# Substitutions in a minibinder against the auxilin C2 domain

The binder covered a patch of strands, loops and a short helical stretch on the tensin-type C2 domain of bovine auxilin. This surface offered aromatic and aliphatic side chains, backbone groups available for hydrogen bonding, and several acidic residues.

Target sequence: FKPLTIKSITVSPVPFFNKQRNGCRPYCDVLIGETKIYTTCADFERMKEYRVQDGKIFIPLSITVQGDVVVSMYHLRSTIGSRLQAKVTNTQIFQLQFHTGFIPLDTTVLKFTKPELDACDVPEKYPQLFQVTLDVELQ

Starting binder, 68 residues: SRRARDVARMRAFMRRNKRRGGSLTLAEVEAILDEGMRYARENGLNDYKLYSAFRRLVRKLRAIARAR

Co-folded model of the target and the binder:
Amino acid sequence: FKPLTIKSITVSPVPFFNKQRNGCRPYCDVLIGETKIYTTCADFERMKEYRVQDGKIFIPLSITVQGDVVVSMYHLRSTIGSRLQAKVTNTQIFQLQFHTGFIPLDTTVLKFTKPELDACDVPEKYPQLFQVTLDVELQ
Amino acid sequence: SRRARDVARMRAFMRRNKRRGGSLTLAEVEAILDEGMRYARENGLNDYKLYSAFRRLVRKLRAIARAR
């Protein structure tokens, strides 16, 4: 199979996962098979929160993958737990899956609309025309 | 065309197994995954959305079988 570089992921419009229901604090995981090979997750305070007025989430990845690929996006939350210590948890926004061997050679964009995604079962958390695109380059 | 027939066969395979959802064991779901993957490779299916749809179906069937 030819390797594929995922240059970036774009999610538009911004989904409503934060406490105020007007945005989210997203990170991505990328897996090959069952193995996580990449994450954009960092300390809660360093992660960017996107709001509806931002129009889209754009995350550069610049990672090369091959074979059976899963991309998952999560919303990070911070709450006060036991003994007044901050607790960081997540909620999945979506999951998509593709195989680099089944992508036409001239492909530059992979597009997934909401029905083509997994983990999007709570309708009120997603805007109309919710979609995910990956800018890609086959090597 | 041959390509159109191969895609139609894969979609028909997926529809048949979707109808069986509540009656499938986990072993049967894994056999469905193996059969579908073999078919896609042998016929050179070059359709990332069809692959993604197939894997979504398999995930749903697994979840149903595990819940039993």

All structures and binding effects described here were computed, and none was measured.

In the starting model, the binder's helix 2 and the following loop lay against target Phe102. Helix 3 ran across target Asp68, Gln97 and His99 and reached Leu110, Phe112, Glu116 and Asp118. Each candidate was compared with its parent, the best design up to that point.

## L33R and R41A

The predicted effect of combining L33R and R41A in helix 2 was negative. Binder Leu33 had made no steady target contact, and Arg33 only grazed target Asp68. Position 41 brushed target Phe102 as either arginine or alanine, while binder Arg56 rearranged its polar contacts. These changes did not explain the loss, and the starting design remained the parent.

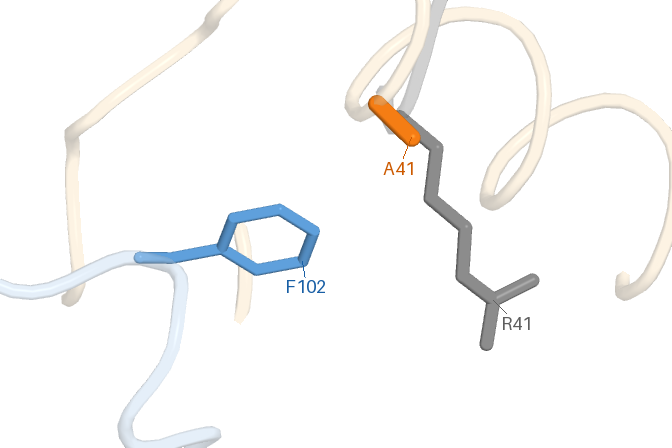
R41A beside target Phe102, with the old side chain in gray, the new one in orange and the target in blue. In every panel, a dashed line is a polar contact in that particular model; only those that persist from model to model count as bonds in the text.

## N46I

Predicted affinity fell with N46I, in the loop before helix 3. Binder Asn46 had hydrogen-bonded to the backbone of target Ile103 and rested against Pro104. Isoleucine, whose side chain cannot hydrogen-bond, leaned on target Phe102 instead, while binder Met37 and Asp47 lost contacts with that residue. A hydrophobic replacement may have disturbed the seating of the loop, and Asn46 stayed.

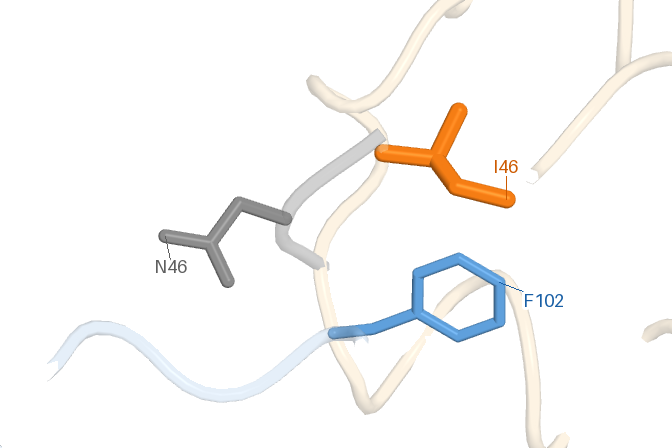
N46I near target Phe102, with the old binder laid onto the new pose.

## R56F

R56F, in helix 3, produced a large predicted loss and was dropped. Binder Arg56 had lain against target Glu116 and Asp118, donating a hydrogen bond to the Glu116 backbone. The candidate could not be placed reliably, so its contacts were unknown. A nonpolar ring was probably a poor match for this acidic patch.

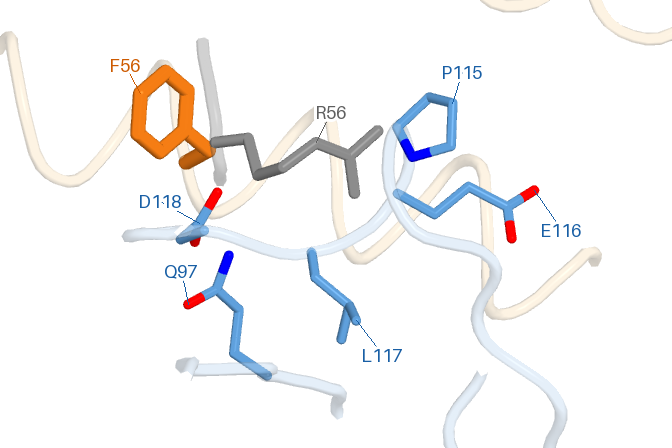
R56F with target Gln97 and the stretch from Pro115 to Asp118.

## Y51V

Predicted affinity rose with Y51V, in helix 3. Binder Tyr51 had hydrogen-bonded to target Asp68 and touched Phe98, His99 and Phe102, whereas valine retained only Phe102. However, binder Met37 and Arg55 now reached target His99, and Arg55 fitted against Asp68. The smaller side chain may have let its neighbors settle closer, outweighing polar contacts lost by binder Arg56 and Arg59. This candidate became the parent.

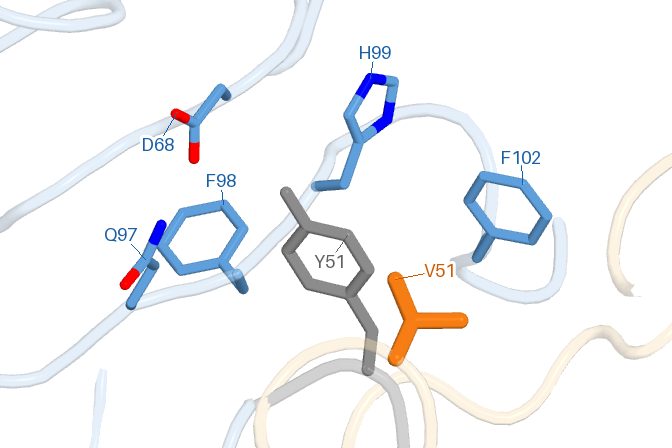
Y51V among target Asp68, Gln97, Phe98, His99 and Phe102.

## N46L and D47I

With N46L and D47I together, the candidate was far less likely to bind, by the model, and was set aside. In the parent's loop, Asn46 had touched target Pro104, and Asp47 had shared a backbone hydrogen bond with target Phe102. No dependable arrangement emerged afterward. Asparagine and aspartate suit turns, so hydrophobic replacements may have distorted the loop, although their individual effects could not be separated.

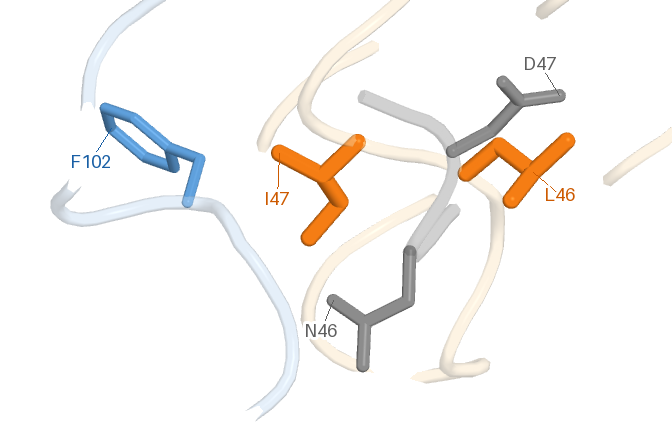
N46L and D47I near target Phe102, with the old binder superimposed on the new pose.

## R59Q

R59Q, in helix 3, had a strongly negative predicted effect and was not kept. Binder Arg59 had hydrogen-bonded to target Gln97, and the glutamine candidate had no trustworthy docked structure. Glutamine can also hydrogen-bond, so arginine's reach or its charge near an acidic surface may have mattered more than that particular bond.

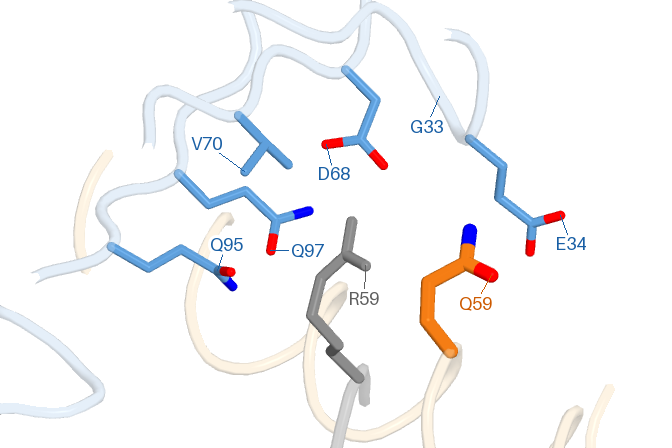
R59Q with nearby target residues, including Glu34, Asp68, Gln95 and Gln97.

## R55Q

Predicted affinity was essentially unchanged by R55Q, in helix 3. Binder Arg55 had formed a salt bridge with target Asp68 and lain against Gln97 and His99. Glutamine hydrogen-bonded to Asp68 and kept the Gln97 contact, while binder Asn46 regained its bond to the target Ile103 backbone. The salt bridge therefore appeared replaceable, but the parent stood.

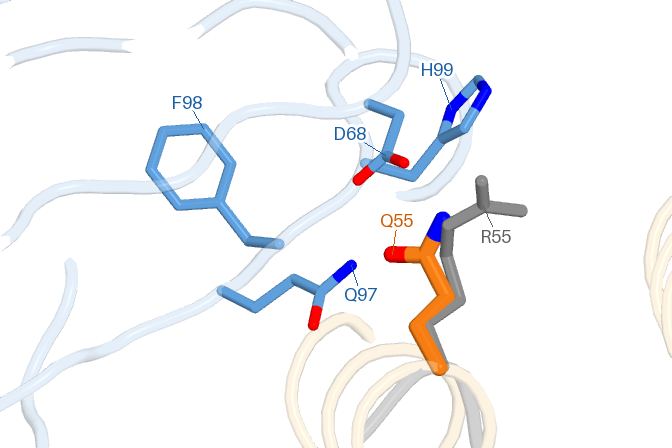
R55Q beside target Asp68, Gln97, Phe98 and His99.

## R55L and R56Q

Pairing R55L with R56Q gave neither a predicted gain nor a loss. Binder Leu55 gave up target Asp68 but still covered Gln97 and His99. Binder Arg56 had formed a salt bridge with target Asp118 and a hydrogen bond to the Leu117 backbone, whereas Gln56 bonded only to the Glu116 backbone. Binder Asp47 and Tyr48 also lost their backbone bonds to target Phe102. The substitutions could both have been mild or could have offset each other, and the parent was retained.

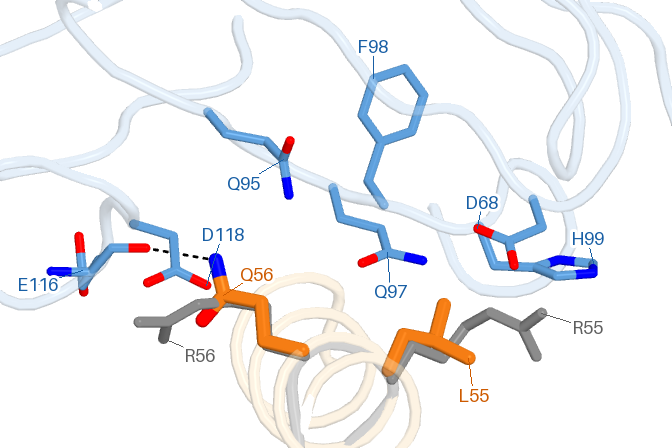
R55L and R56Q with target residues including Asp68, Gln97, His99, Glu116 and Asp118.

## K49N and R55Q

The candidate carrying K49N and R55Q was expected to be a much weaker binder and was discarded. Binder Lys49, early in helix 3, had formed a salt bridge with target Glu116 and a hydrogen bond to the Lys111 backbone. The new complex was too uncertain to interpret. Because R55Q alone had been neutral in the same parent, the loss pointed to K49N, at least in this combination. Asparagine lacks both the length and the charge of lysine.

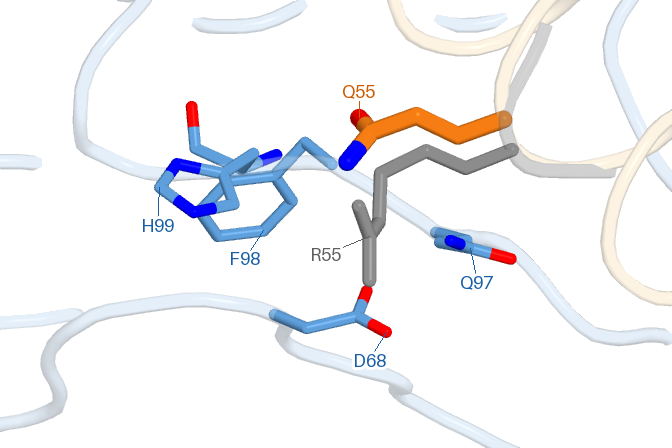
R55Q, from the K49N and R55Q candidate, beside target Asp68, Gln97, Phe98 and His99.

## R56Q and A63E

R56Q with A63E brought a predicted loss, so neither was kept. Binder Gln56 again bonded to the backbone of target Glu116 and lacked the Asp118 salt bridge. Position 63, farther along helix 3, made no steady target contact before or after. Both substitutions made the binder less positive, which may have suited the acidic surface poorly, but their shares of the loss were unresolved.

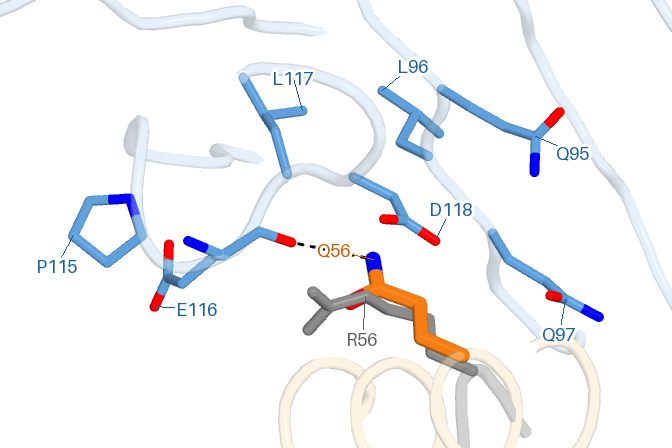
R56Q, from the R56Q and A63E candidate, with target residues including Gln97, Glu116, Leu117 and Asp118.

## R56Q and K60R

Predicted affinity fell sharply when R56Q was paired with K60R. In helix 3, Arg60 preserved the salt bridge that Lys60 had made with target Asp118. Binder Gln56 lacked its own bridge and contacted target Gln97 and the Glu116 backbone. Meanwhile, binder Asn46 left target Pro104, and binder Asp47 and Tyr48 lost their backbone bonds to target Phe102. The binder may have shifted, although similar losses had accompanied milder outcomes and did not explain the size of this one. The parent stayed.

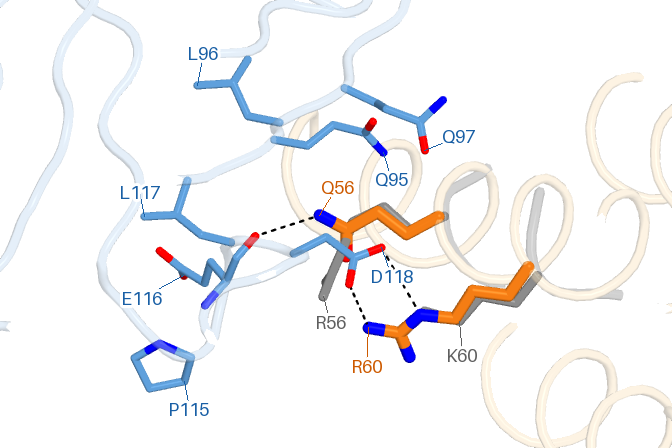
R56Q and K60R with target residues including Gln95, Gln97, Glu116 and Asp118.

## L33R and R55L

Together, L33R and R55L gave a slight predicted gain. Binder Leu55 lay against target Gln97 and His99 without the Asp68 salt bridge, and binder Arg33 made glancing contact with Asp68 and His99. Hydrogen bonds from binder Asp47 to target Phe102 and from binder Arg59 to target Gln97 disappeared. Leucine may have supplied the packing while Arg33 kept a positive charge near Asp68, but neither was tested alone. Both joined Y51V in the new parent.

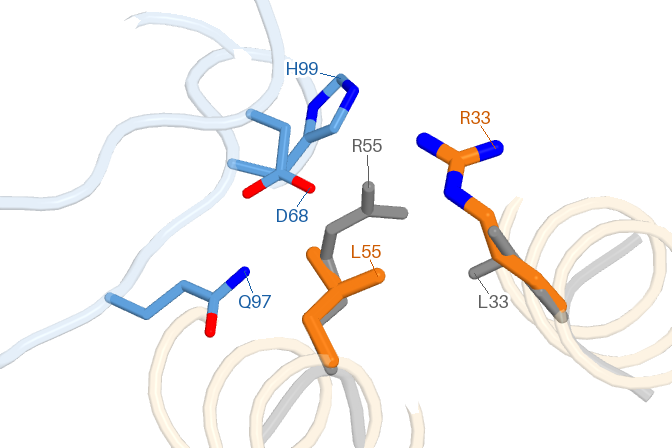
L33R and R55L beside target Asp68, Gln97 and His99.

## R41A

On its own, R41A had a neutral predicted effect. Both arginine and alanine at this helix 2 position touched target Phe102, suggesting that the contact did not need the long, charged end of the side chain. Binder Asp47 and Arg59 recovered their hydrogen bonds, while binder Leu55 left target Gln97. Arg41 was retained.

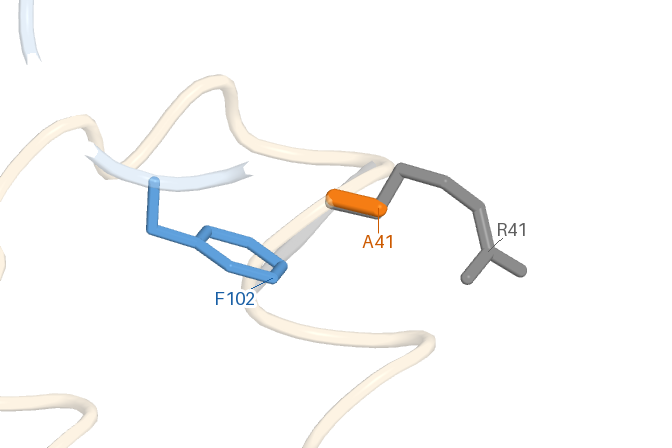
R41A next to target Phe102.

## R62H

R62H, late in helix 3, left the candidate about as likely to bind, by the model. Either side chain only skimmed target Glu34, consistent with a peripheral position. Binder Arg66 lost a salt bridge with Glu34, while binder Arg33 gained one with target Asp68, possibly compensating. The substitution was not carried forward.

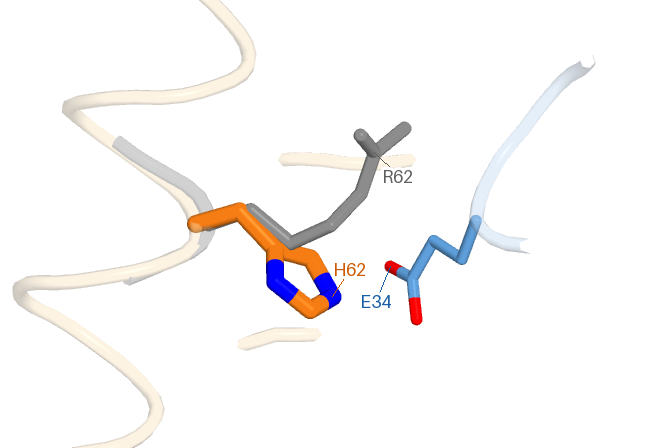
R62H near target Glu34.

## R56Y

A large predicted loss followed R56Y. Tyrosine lay across target Gln95, Gln97 and Asp118, but lacked arginine's salt bridge to Asp118 and its hydrogen bond to the Leu117 backbone. Binder Lys60 also lost its Asp118 bridge, and binder Leu55 came away from target Gln97 and His99. As with phenylalanine, a bulky neutral ring seemed unable to replace a flexible cation here. Arg56 stayed.

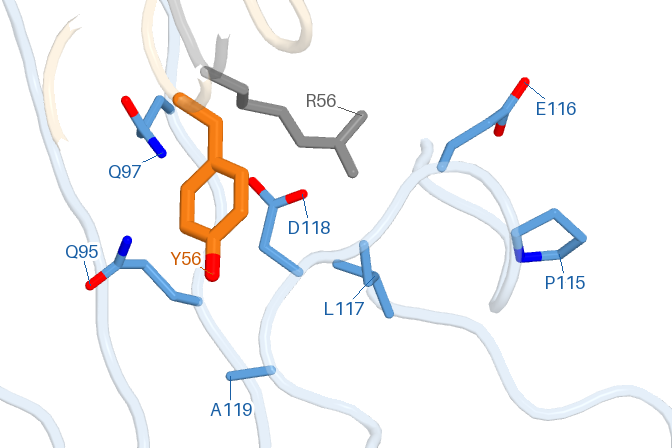
R56Y with target Gln95, Gln97 and the stretch from Pro115 to Ala119.

## A40F

Predicted affinity held about level with A40F, in helix 2. Like alanine, phenylalanine contacted target Phe102. Binder Tyr48 exchanged its contacts with target Lys111 and Phe112 for Phe102, Ile103 and Pro104, and binder Asn46 lost Pro104. The ring appeared to redistribute contacts without net benefit and was not adopted.

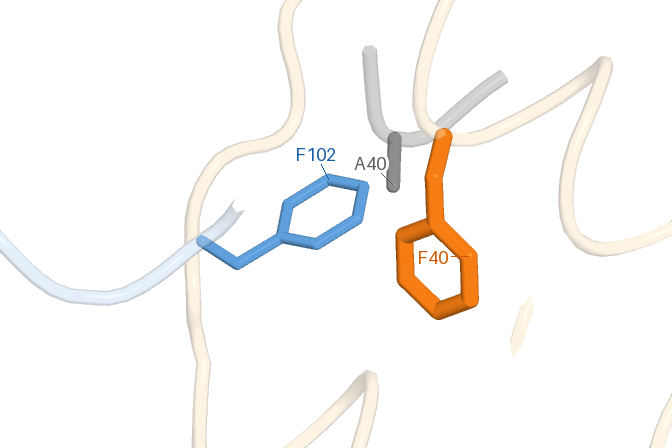
A40F beside target Phe102.

## M37H

M37H, also in helix 2, made little predicted difference. Binder Met37 had rested against target His99 and Phe102. Histidine kept the Phe102 contact and hydrogen-bonded to His99, apparently a roughly even trade of packing for a polar interaction. The parent kept methionine.

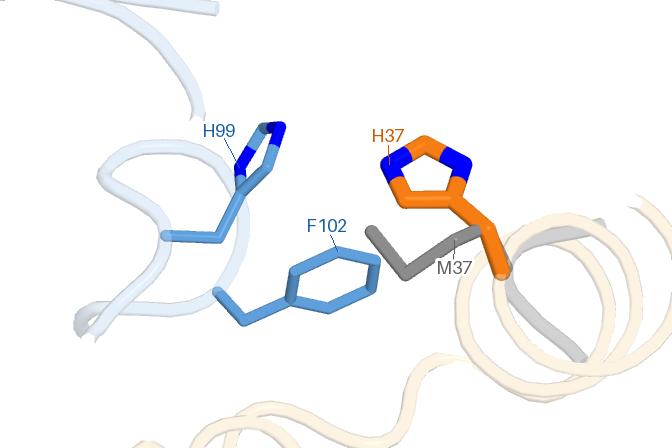
M37H with target His99 and Phe102.

## A40L

The A40L candidate was expected to be a slightly stronger binder. Leu40 maintained alanine's contact with target Phe102, binder Asn46 now touched that residue too, and no contacts were lost elsewhere. Leucine may have added nonpolar surface without the rearrangement of binder Tyr48 seen with phenylalanine. This candidate became the parent.

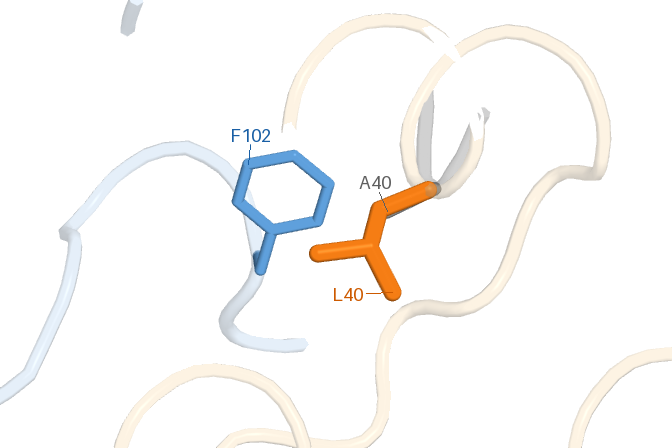
A40L beside target Phe102.

## L45Q

The predicted effect of L45Q, in the loop before helix 3, was negative. Both leucine and glutamine made only marginal contact with target Phe102, so direct contacts did not explain the result. Binder Asn46 lost Phe102, and binder Arg56 lost its bond to the target Leu117 backbone, hinting that leucine helped position the binder indirectly. Leu45 was retained.

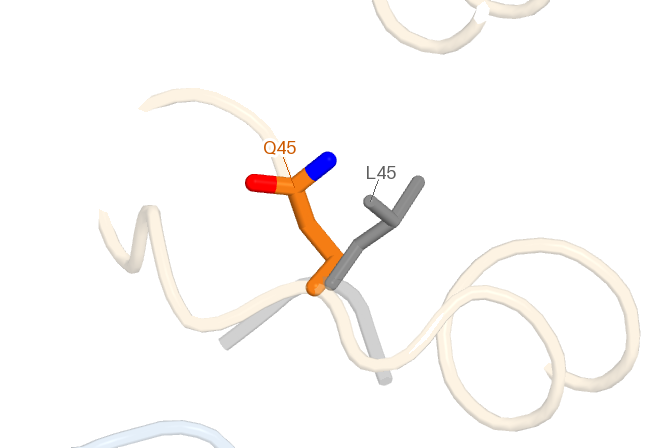
L45Q, with no target residue close enough to be drawn.

## The resulting design

The best design overall was the A40L candidate, which carried L33R, A40L, Y51V and R55L. It was expected to be a much stronger binder than the starting design, and its interface was predicted with confidence.

Final sequence: SRRARDVARMRAFMRRNKRRGGSLTLAEVEAIRDEGMRYLRENGLNDYKLVSAFLRLVRKLRAIARAR

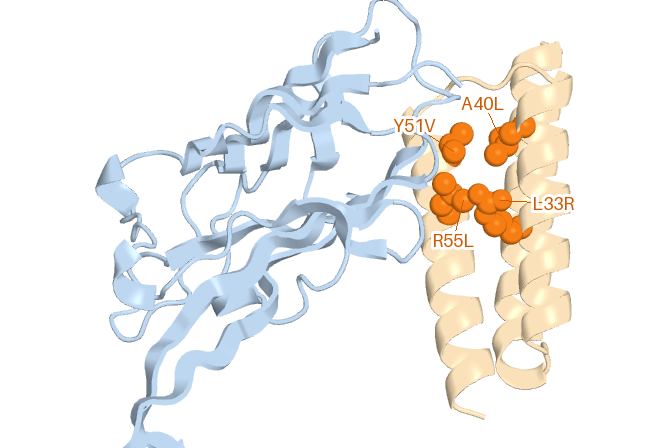
The whole final complex, with the target in pale blue, the binder in pale orange and the side chains changed by L33R, A40L, Y51V and R55L as orange spheres.

## What the predictions favored on this surface

At the target's acidic Glu116 and Asp118, the predictions favored long, positively charged side chains. Binder Lys49 paired with Glu116, and binder Arg56 and Lys60 paired with Asp118. Binder Arg66 added a salt bridge to target Glu34. Arginine was also strongly preferred to glutamine at binder position 59, despite having no steady contact in the final model.

Around target Gln97, His99 and Phe102, the favored side chains were nonpolar and moderate in size: binder Met37, Leu40, Val51 and Leu55. Valine outperformed tyrosine at position 51 despite touching less of the target, while position 37 tolerated histidine and position 55 needed no charge. Binder Tyr48 lay against target Leu110 and Phe112, and binder Ser52 bonded to the target Gln97 backbone, but neither was varied.

The predictions argued against aromatic rings at binder position 56, hydrophobic replacements for Asn46, glutamine in place of Leu45, and removal of the charge at position 49 or 59. Glutamine at position 56, tested only in pairs, never accompanied a predicted gain. Overall, they favored compact packing around target Phe102, an undisturbed connecting loop, and a positively charged face of helix 3 toward the acidic patch.